Mutations in a nanobody directed at a bacterial response regulator

Target, a bacterial response regulator: MDGFIHVRLDKSTLMIEPKLPDMPPSVLLVEDEPALREMITMLLEDLGAAVTALATADEGIAMLRLQPWSLVITDVRTPGVSTGLNLAWIARKELPDTDVIVSSGYHPEMSEALPQGIHFLQKPWPLERFIECVKPYLMQDVDQRPAA

Starting nanobody, numbered sequentially along the chain: QVQLQESGGGLVQPGGSLRLSCAASGFIISVLTMGWFRQAPGKEREFVAASSWITDTTNYADSVKGRFTISTDNAKNTVYLQMNSLNSGDTAVYYCAALNNISTDGIRPSDVKYWGQGTQVTVSS

Co-folded model of the target and the binder:
Amino acid sequence: MDGFIHVRLDKSTLMIEPKLPDMPPSVLLVEDEPALREMITMLLEDLGAAVTALATADEGIAMLRLQPWSLVITDVRTPGVSTGLNLAWIARKELPDTDVIVSSGYHPEMSEALPQGIHFLQKPWPLERFIECVKPYLMQDVDQRPAA
Amino acid sequence: QVQLQESGGGLVQPGGSLRLSCAASGFIISVLTMGWFRQAPGKEREFVAASSWITDTTNYADSVKGRFTISTDNAKNTVYLQMNSLNSGDTAVYYCAALNNISTDGIRPSDVKYWGQGTQVTVSS
Repeated sequence: MDGFIHVRLDKSTLMIEPKLPDMPPSVLLVEDEPALREMITMLLEDLGAAVTALATADEGIAMLRLQPWSLVITDVRTPGVSTGLNLAWIARKELPDTDVIVSSGYHPEMSEALPQGIHFLQKPWPLERFIECVKPYLMQDVDQRPAA
Repeated sequence: QVQLQESGGGLVQPGGSLRLSCAASGFIISVLTMGWFRQAPGKEREFVAASSWITDTTNYADSVKGRFTISTDNAKNTVYLQMNSLNSGDTAVYYCAALNNISTDGIRPSDVKYWGQGTQVTVSS
């Protein structure tokens, strides 16, 4: 229900009304490799997410500001002006309730402390590890998020 | 296309002040670390100051601390360098710089992704 009140009315707690697709978690994906981008998109859609998949961090930064996001997943190195690290830190600053996963083959600064809400996923990753990593951020369960 | 255009250089007396501006186009300055370098005749470019809106940090070369202030106006997409208490050692071409670095610490000329064309500052002796 909601928060409460009820009375009356709102139906989020009614056992007979299904949740419809206007509630899927939204994911912003930045991955410059086309085959990998398509594969990750399919995985996330299978997990119930609505995915916006882009090739560059510059495009991701522009999209970041246009709507709320449940999760941002970005590669570090993409063509253009900005990197996935620039995108991740901008998201942390402008969208403090949105978690970010940064995926990279190797980055020495990633082994140092990252701010809360930015999480590292090292390539190459097996499919099962990717799924385990993203699931907590798609379910809106605050107790499962890393404290950072 | 990325461009950085400096302005505000000129001739100034010792002890005087000058404010440099760097208008950026092709990107939003808040997404990168912005900085200033300078190059005196016969010397290599040296770091002067940097600012990162993302991490809320600034850093300065020891030779300018307390005298120079870097600042930004995100609405005008412009970076400034306020230079006070100028002396003859500040005579140089000043370059605006943009970098992907998240940190403002340890910045070298090789870290710079985009350079401006430079503006001359001359402190008369």

All structures and effects on binding described here were computed, and none has been tested experimentally.

1. The first variant placed methionine at the nanobody's Asp56, a CDR2 residue that formed a salt bridge with target Lys93. It scored far below the starting design, which remained the current lead. No reliable binding pose emerged, probably because a neutral side chain could not replace the charge pairing.

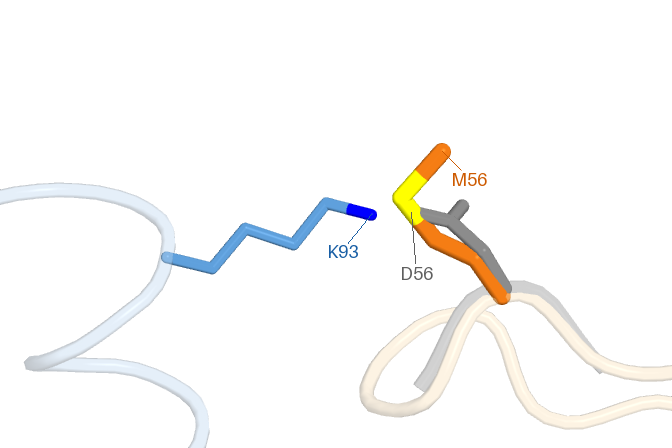
Methionine in place of Asp56 near target Lys93, laid onto the earlier design's pose, with the old side chain gray, the new one orange and target residues blue. Here and below, any dashes link polar atoms that lie close in one sampled model; the text follows the consensus of the predictions, so the two can differ.

2. Tryptophan was next put in place of Asp56, the partner of target Lys93. This mutation was predicted to destabilize the complex severely and was dropped. The nanobody's placement was again uncertain, suggesting that neither flexible nor aromatic hydrophobic bulk made up for the carboxylate.

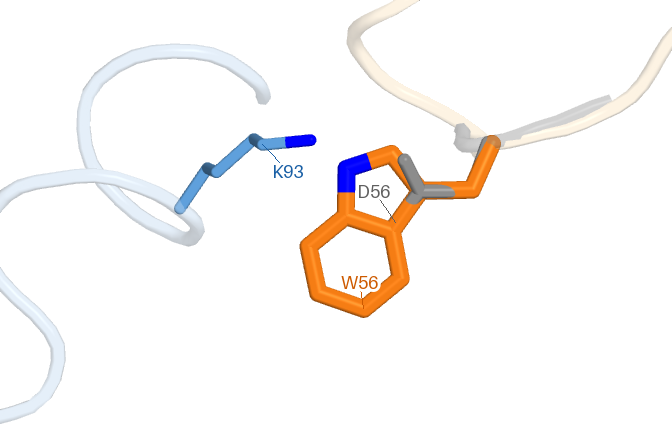
Tryptophan in place of Asp56 near target Lys93, laid onto the earlier design's pose.

3. In CDR3, phenylalanine replaced Ile102, which lay against Leu85, Asn86 and Trp89 of a target helix. The variant scored below the current lead and was not kept. It could not be positioned with confidence, and the rigid ring may have fitted poorly where the smaller, branched isoleucine had sat.

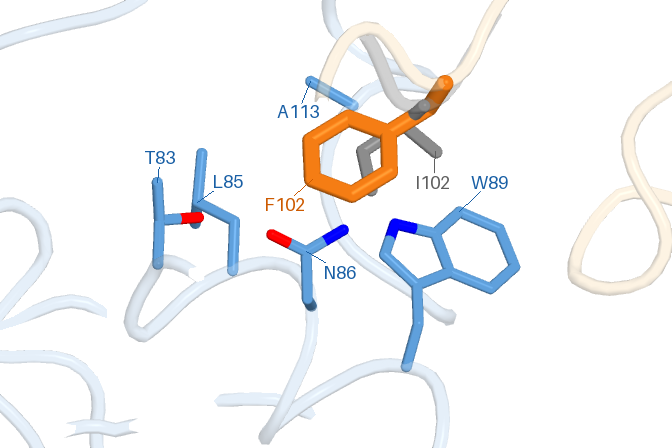
Phenylalanine in place of Ile102, with target Leu85, Asn86 and Trp89.

4. Aspartate was introduced in place of Ser30, a CDR1 residue that only grazed target Arg65. The mutation was predicted to boost binding, and this variant became the current lead. Asp30 formed a salt bridge with Arg65, so the gain likely came from giving that positive charge a partner.

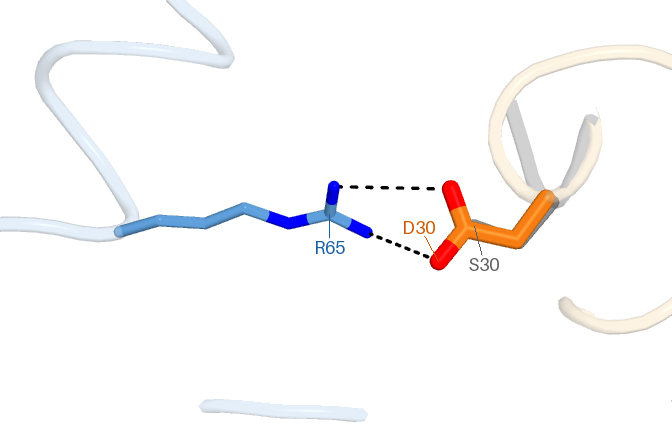
Aspartate in place of Ser30, with target Arg65.

5. Lysine was substituted for Ile102, which in the current lead touched target Leu85, Asn86 and Trp89 and made a backbone hydrogen bond to Glu112. Binding was predicted to diminish sharply, and the variant was discarded. No dependable pose was found. Despite the nearby glutamate, a charged side chain was probably ill suited to the nonpolar surfaces of Leu85 and Trp89.

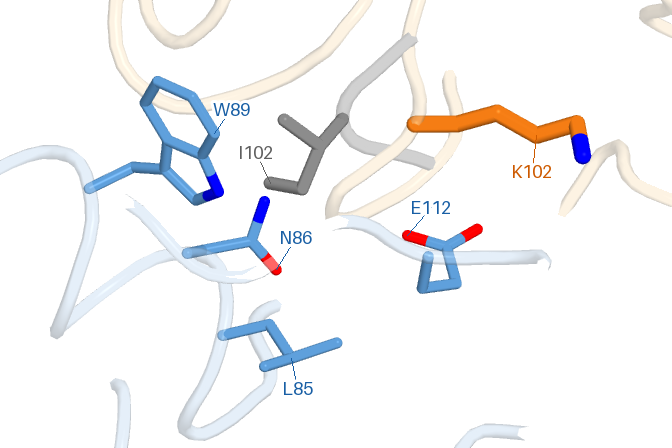
Lysine in place of Ile102 near target Leu85, Asn86, Trp89 and Glu112, laid onto the earlier design's pose.

6. Phenylalanine in place of Ile102 was revisited with Asp30 present, the isoleucine again contacting target Leu85, Asn86, Trp89 and Glu112. This variant scored far below the current lead and was set aside. Its pose was unresolved, so the added salt bridge apparently did not offset a poor fit of the ring.

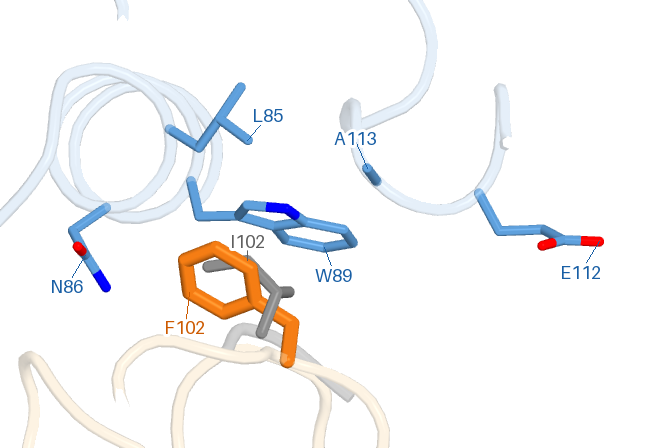
Phenylalanine in place of Ile102, with target Leu85, Asn86, Trp89 and Glu112.

7. Alanine replaced Val31 in CDR1, which rested on target Ile61 and Ile90 and hydrogen-bonded to Asn86 through its backbone. The variant scored about level with the current lead, and valine was retained. Ala31 kept all of these interactions. Elsewhere, the nanobody's Val2 gained contact with target Val81, and its Ile28 with Ile61 and Ala62. Meanwhile its Ile54, Thr55 and Ile102 lost contact with target Ile90, Trp89 and Leu85, respectively. These shifts may have roughly cancelled.

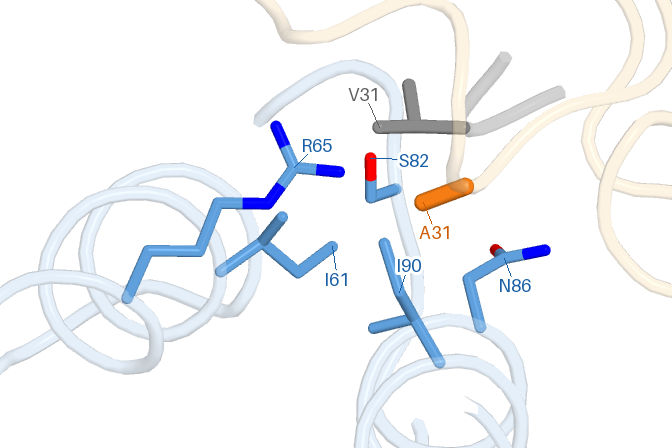
Alanine in place of Val31, with target Ile61, Asn86 and Ile90.

8. Glycine was tested in place of Asp30, the salt-bridge partner of target Arg65. A large destabilization of the complex was predicted, so aspartate stayed. The model gave no trustworthy pose. Because serine had supported one without the salt bridge, glycine may also have made CDR1 too flexible.

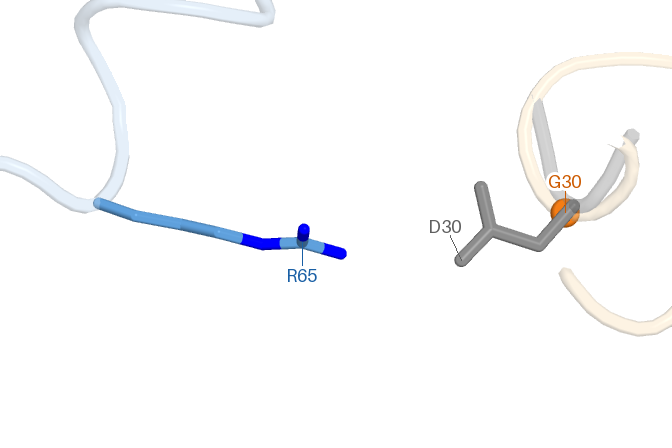
Glycine in place of Asp30, with target Arg65.

9. Histidine took the place of Leu32, a CDR1 residue nestled against Val81 in a target loop. The mutation was predicted to diminish binding greatly and was not carried forward. The binding arrangement became uncertain, perhaps because a polar, planar ring was a poor match for the aliphatic valine.

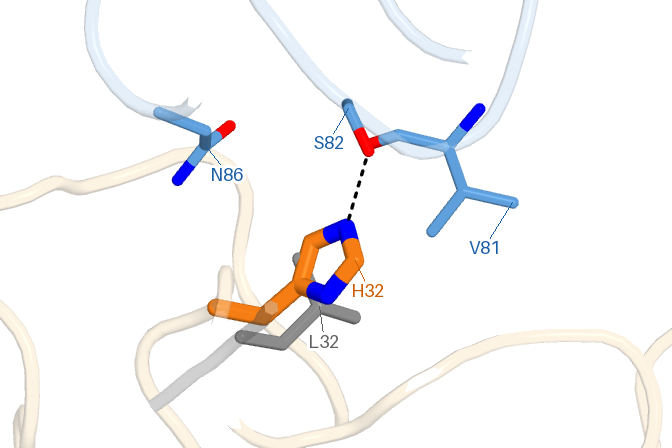
Histidine in place of Leu32, with target Val81, Ser82 and Asn86.

10. Another variant had phenylalanine in place of Leu32, the neighbor of target Val81. It scored far below the current lead, and leucine was kept. No convincing pose was obtained. As both a polar and a nonpolar ring had fared badly, shape or size probably mattered here as well as hydrophobicity.

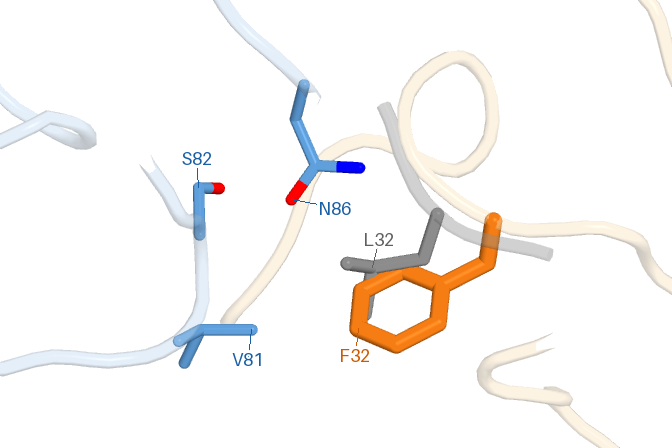
Phenylalanine in place of Leu32, with target Val81, Ser82 and Asn86.

11. In CDR2, glycine replaced Trp53, which lay across target Lys93 and Glu94 and made a backbone hydrogen bond to Lys93. The mutation was predicted to stabilize the complex and was adopted into the current lead. Gly53 kept only the hydrogen bond, while the nanobody's Thr55, Ile102 and Lys113 lost their packing against target Trp89, Leu85 and Val81, respectively. The contacts did not explain the gain, although removing a bulky ring beside charged residues may have relieved strain.

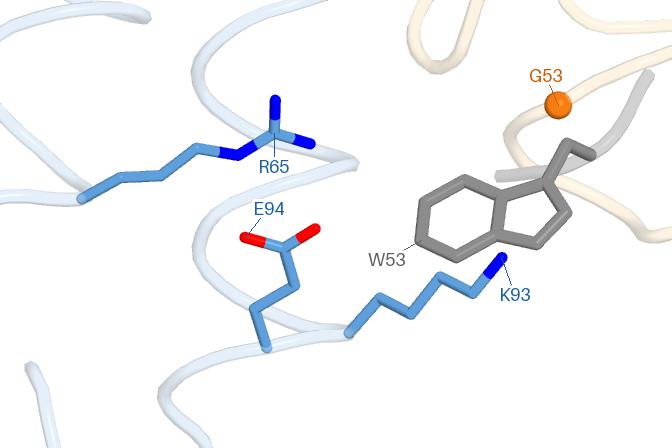
Glycine in place of Trp53, with target Arg65, Lys93 and Glu94.

12. Leucine was put in place of Ile102, which now packed only against target Trp89. The variant scored below the current lead and was not retained. Leu102 still touched Trp89, and the nanobody's Ile28 gained contact with target Ile61, so the contacts offered no explanation. Together with the phenylalanine and lysine variants, this suggested a preference for the β-branched shape of isoleucine.

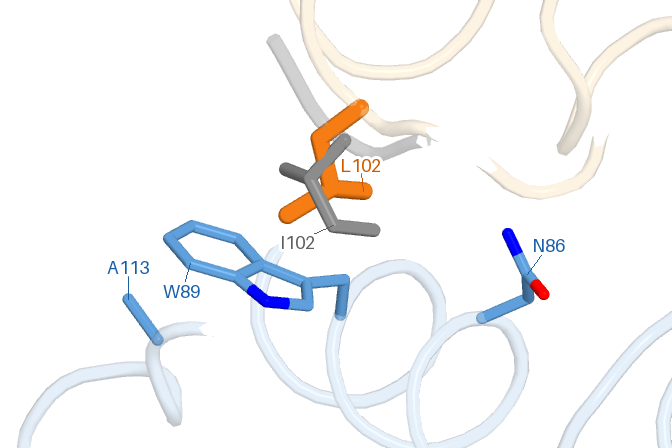
Leucine in place of Ile102, with target Asn86 and Trp89.

13. Arginine replaced Lys113 in CDR3, which at this stage just brushed target Val81. Predicted binding was essentially unchanged, and lysine remained. Arg113 packed against Val81 and hydrogen-bonded to the backbone of target Gly80, much as lysine had in the starting design. These interactions therefore appeared to contribute little.

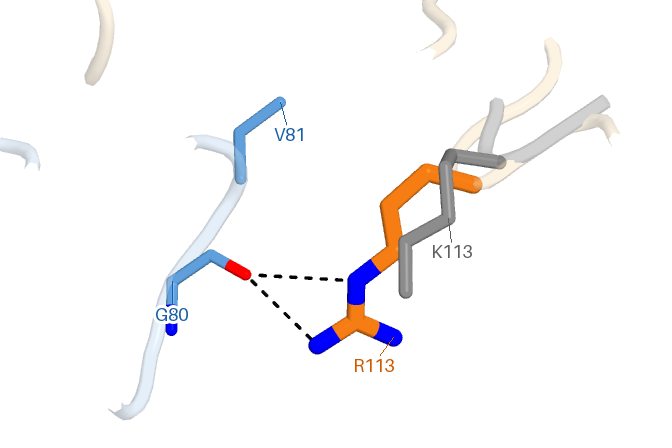
Arginine in place of Lys113, with target Gly80 and Val81.

14. Tyrosine was introduced in place of Asn100 in CDR3. The asparagine hydrogen-bonded to the backbone of target Val81, touched Thr83 and used its own backbone to bond with Asn86. The mutation was predicted to destabilize the complex strongly and was dropped. Tyr100 made no consistent contact with the target, although the nanobody's Lys113 regained its packing on Val81. The large ring probably could not reproduce the close hydrogen bonding of the small amide.

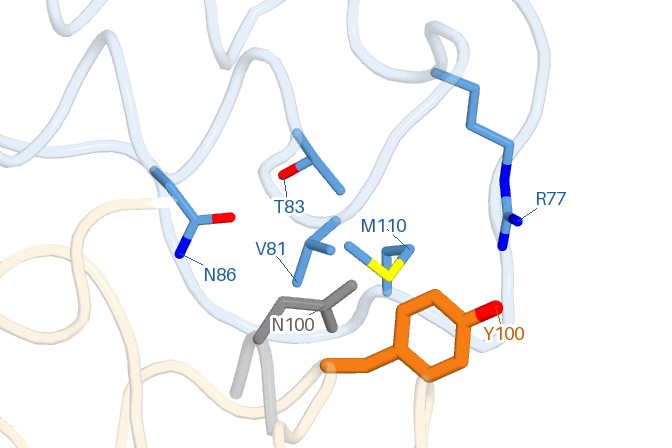
Tyrosine in place of Asn100, with target Val81, Thr83 and Asn86.

15. Proline was substituted for Ile54, a CDR2 residue resting on target Trp89. The variant scored above the current lead and replaced it. Pro54 packed against both Trp89 and Ile90. The nanobody's Thr55 and Ile102 regained contact with target Trp89 and Leu85, respectively, while its Phe27 lost contact with Val81. Proline may have stiffened the loop next to Gly53 while presenting a compact nonpolar ring to the helix.

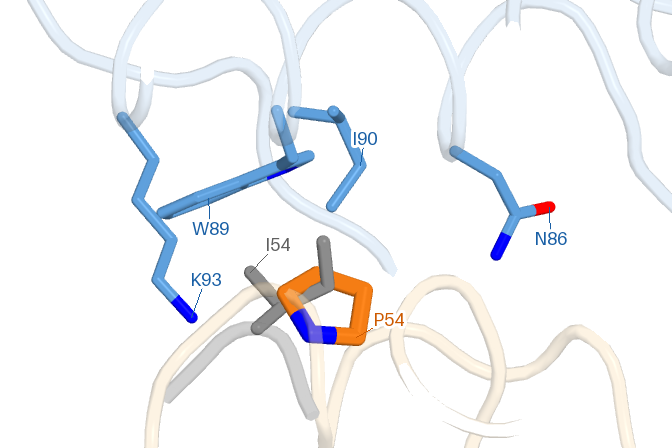
Proline in place of Ile54, with target Trp89 and Ile90.

The best design overall carried aspartate in place of Ser30, glycine in place of Trp53 and proline in place of Ile54. It scored far above the starting nanobody, and its interface was predicted with moderate confidence.

Final sequence: QVQLQESGGGLVQPGGSLRLSCAASGFIIDVLTMGWFRQAPGKEREFVAASSGPTDTTNYADSVKGRFTISTDNAKNTVYLQMNSLNSGDTAVYYCAALNNISTDGIRPSDVKYWGQGTQVTVSS

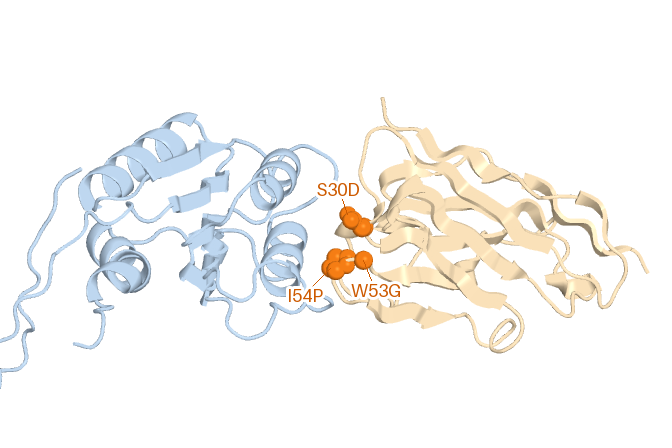
The whole final complex, with the target pale blue, the nanobody pale orange and the side chains that differ from the start shown as orange spheres.

For this target, the predictions favored a binder with compact nonpolar contacts flanked by acidic residues. Nanobody Asp30 and Asp56 paired with target Arg65 and Lys93, although Asp30 also lay near the like charge of target Glu94. The helical surface around target Leu85, Trp89 and Ile90 was best met by isoleucine at nanobody position 102 and proline at 54, with glycine preferred to tryptophan at 53. On the target's loop, Val81 favored leucine at position 32, and its backbone favored the small hydrogen-bonding amide of Asn100. Position 31 accepted valine or alanine, and position 113 lysine or arginine. The predictions argued against removing either acidic side chain, placing aromatic rings at 32, 56, 100 or 102, and exchanging Ile102 for lysine or even its isomer leucine.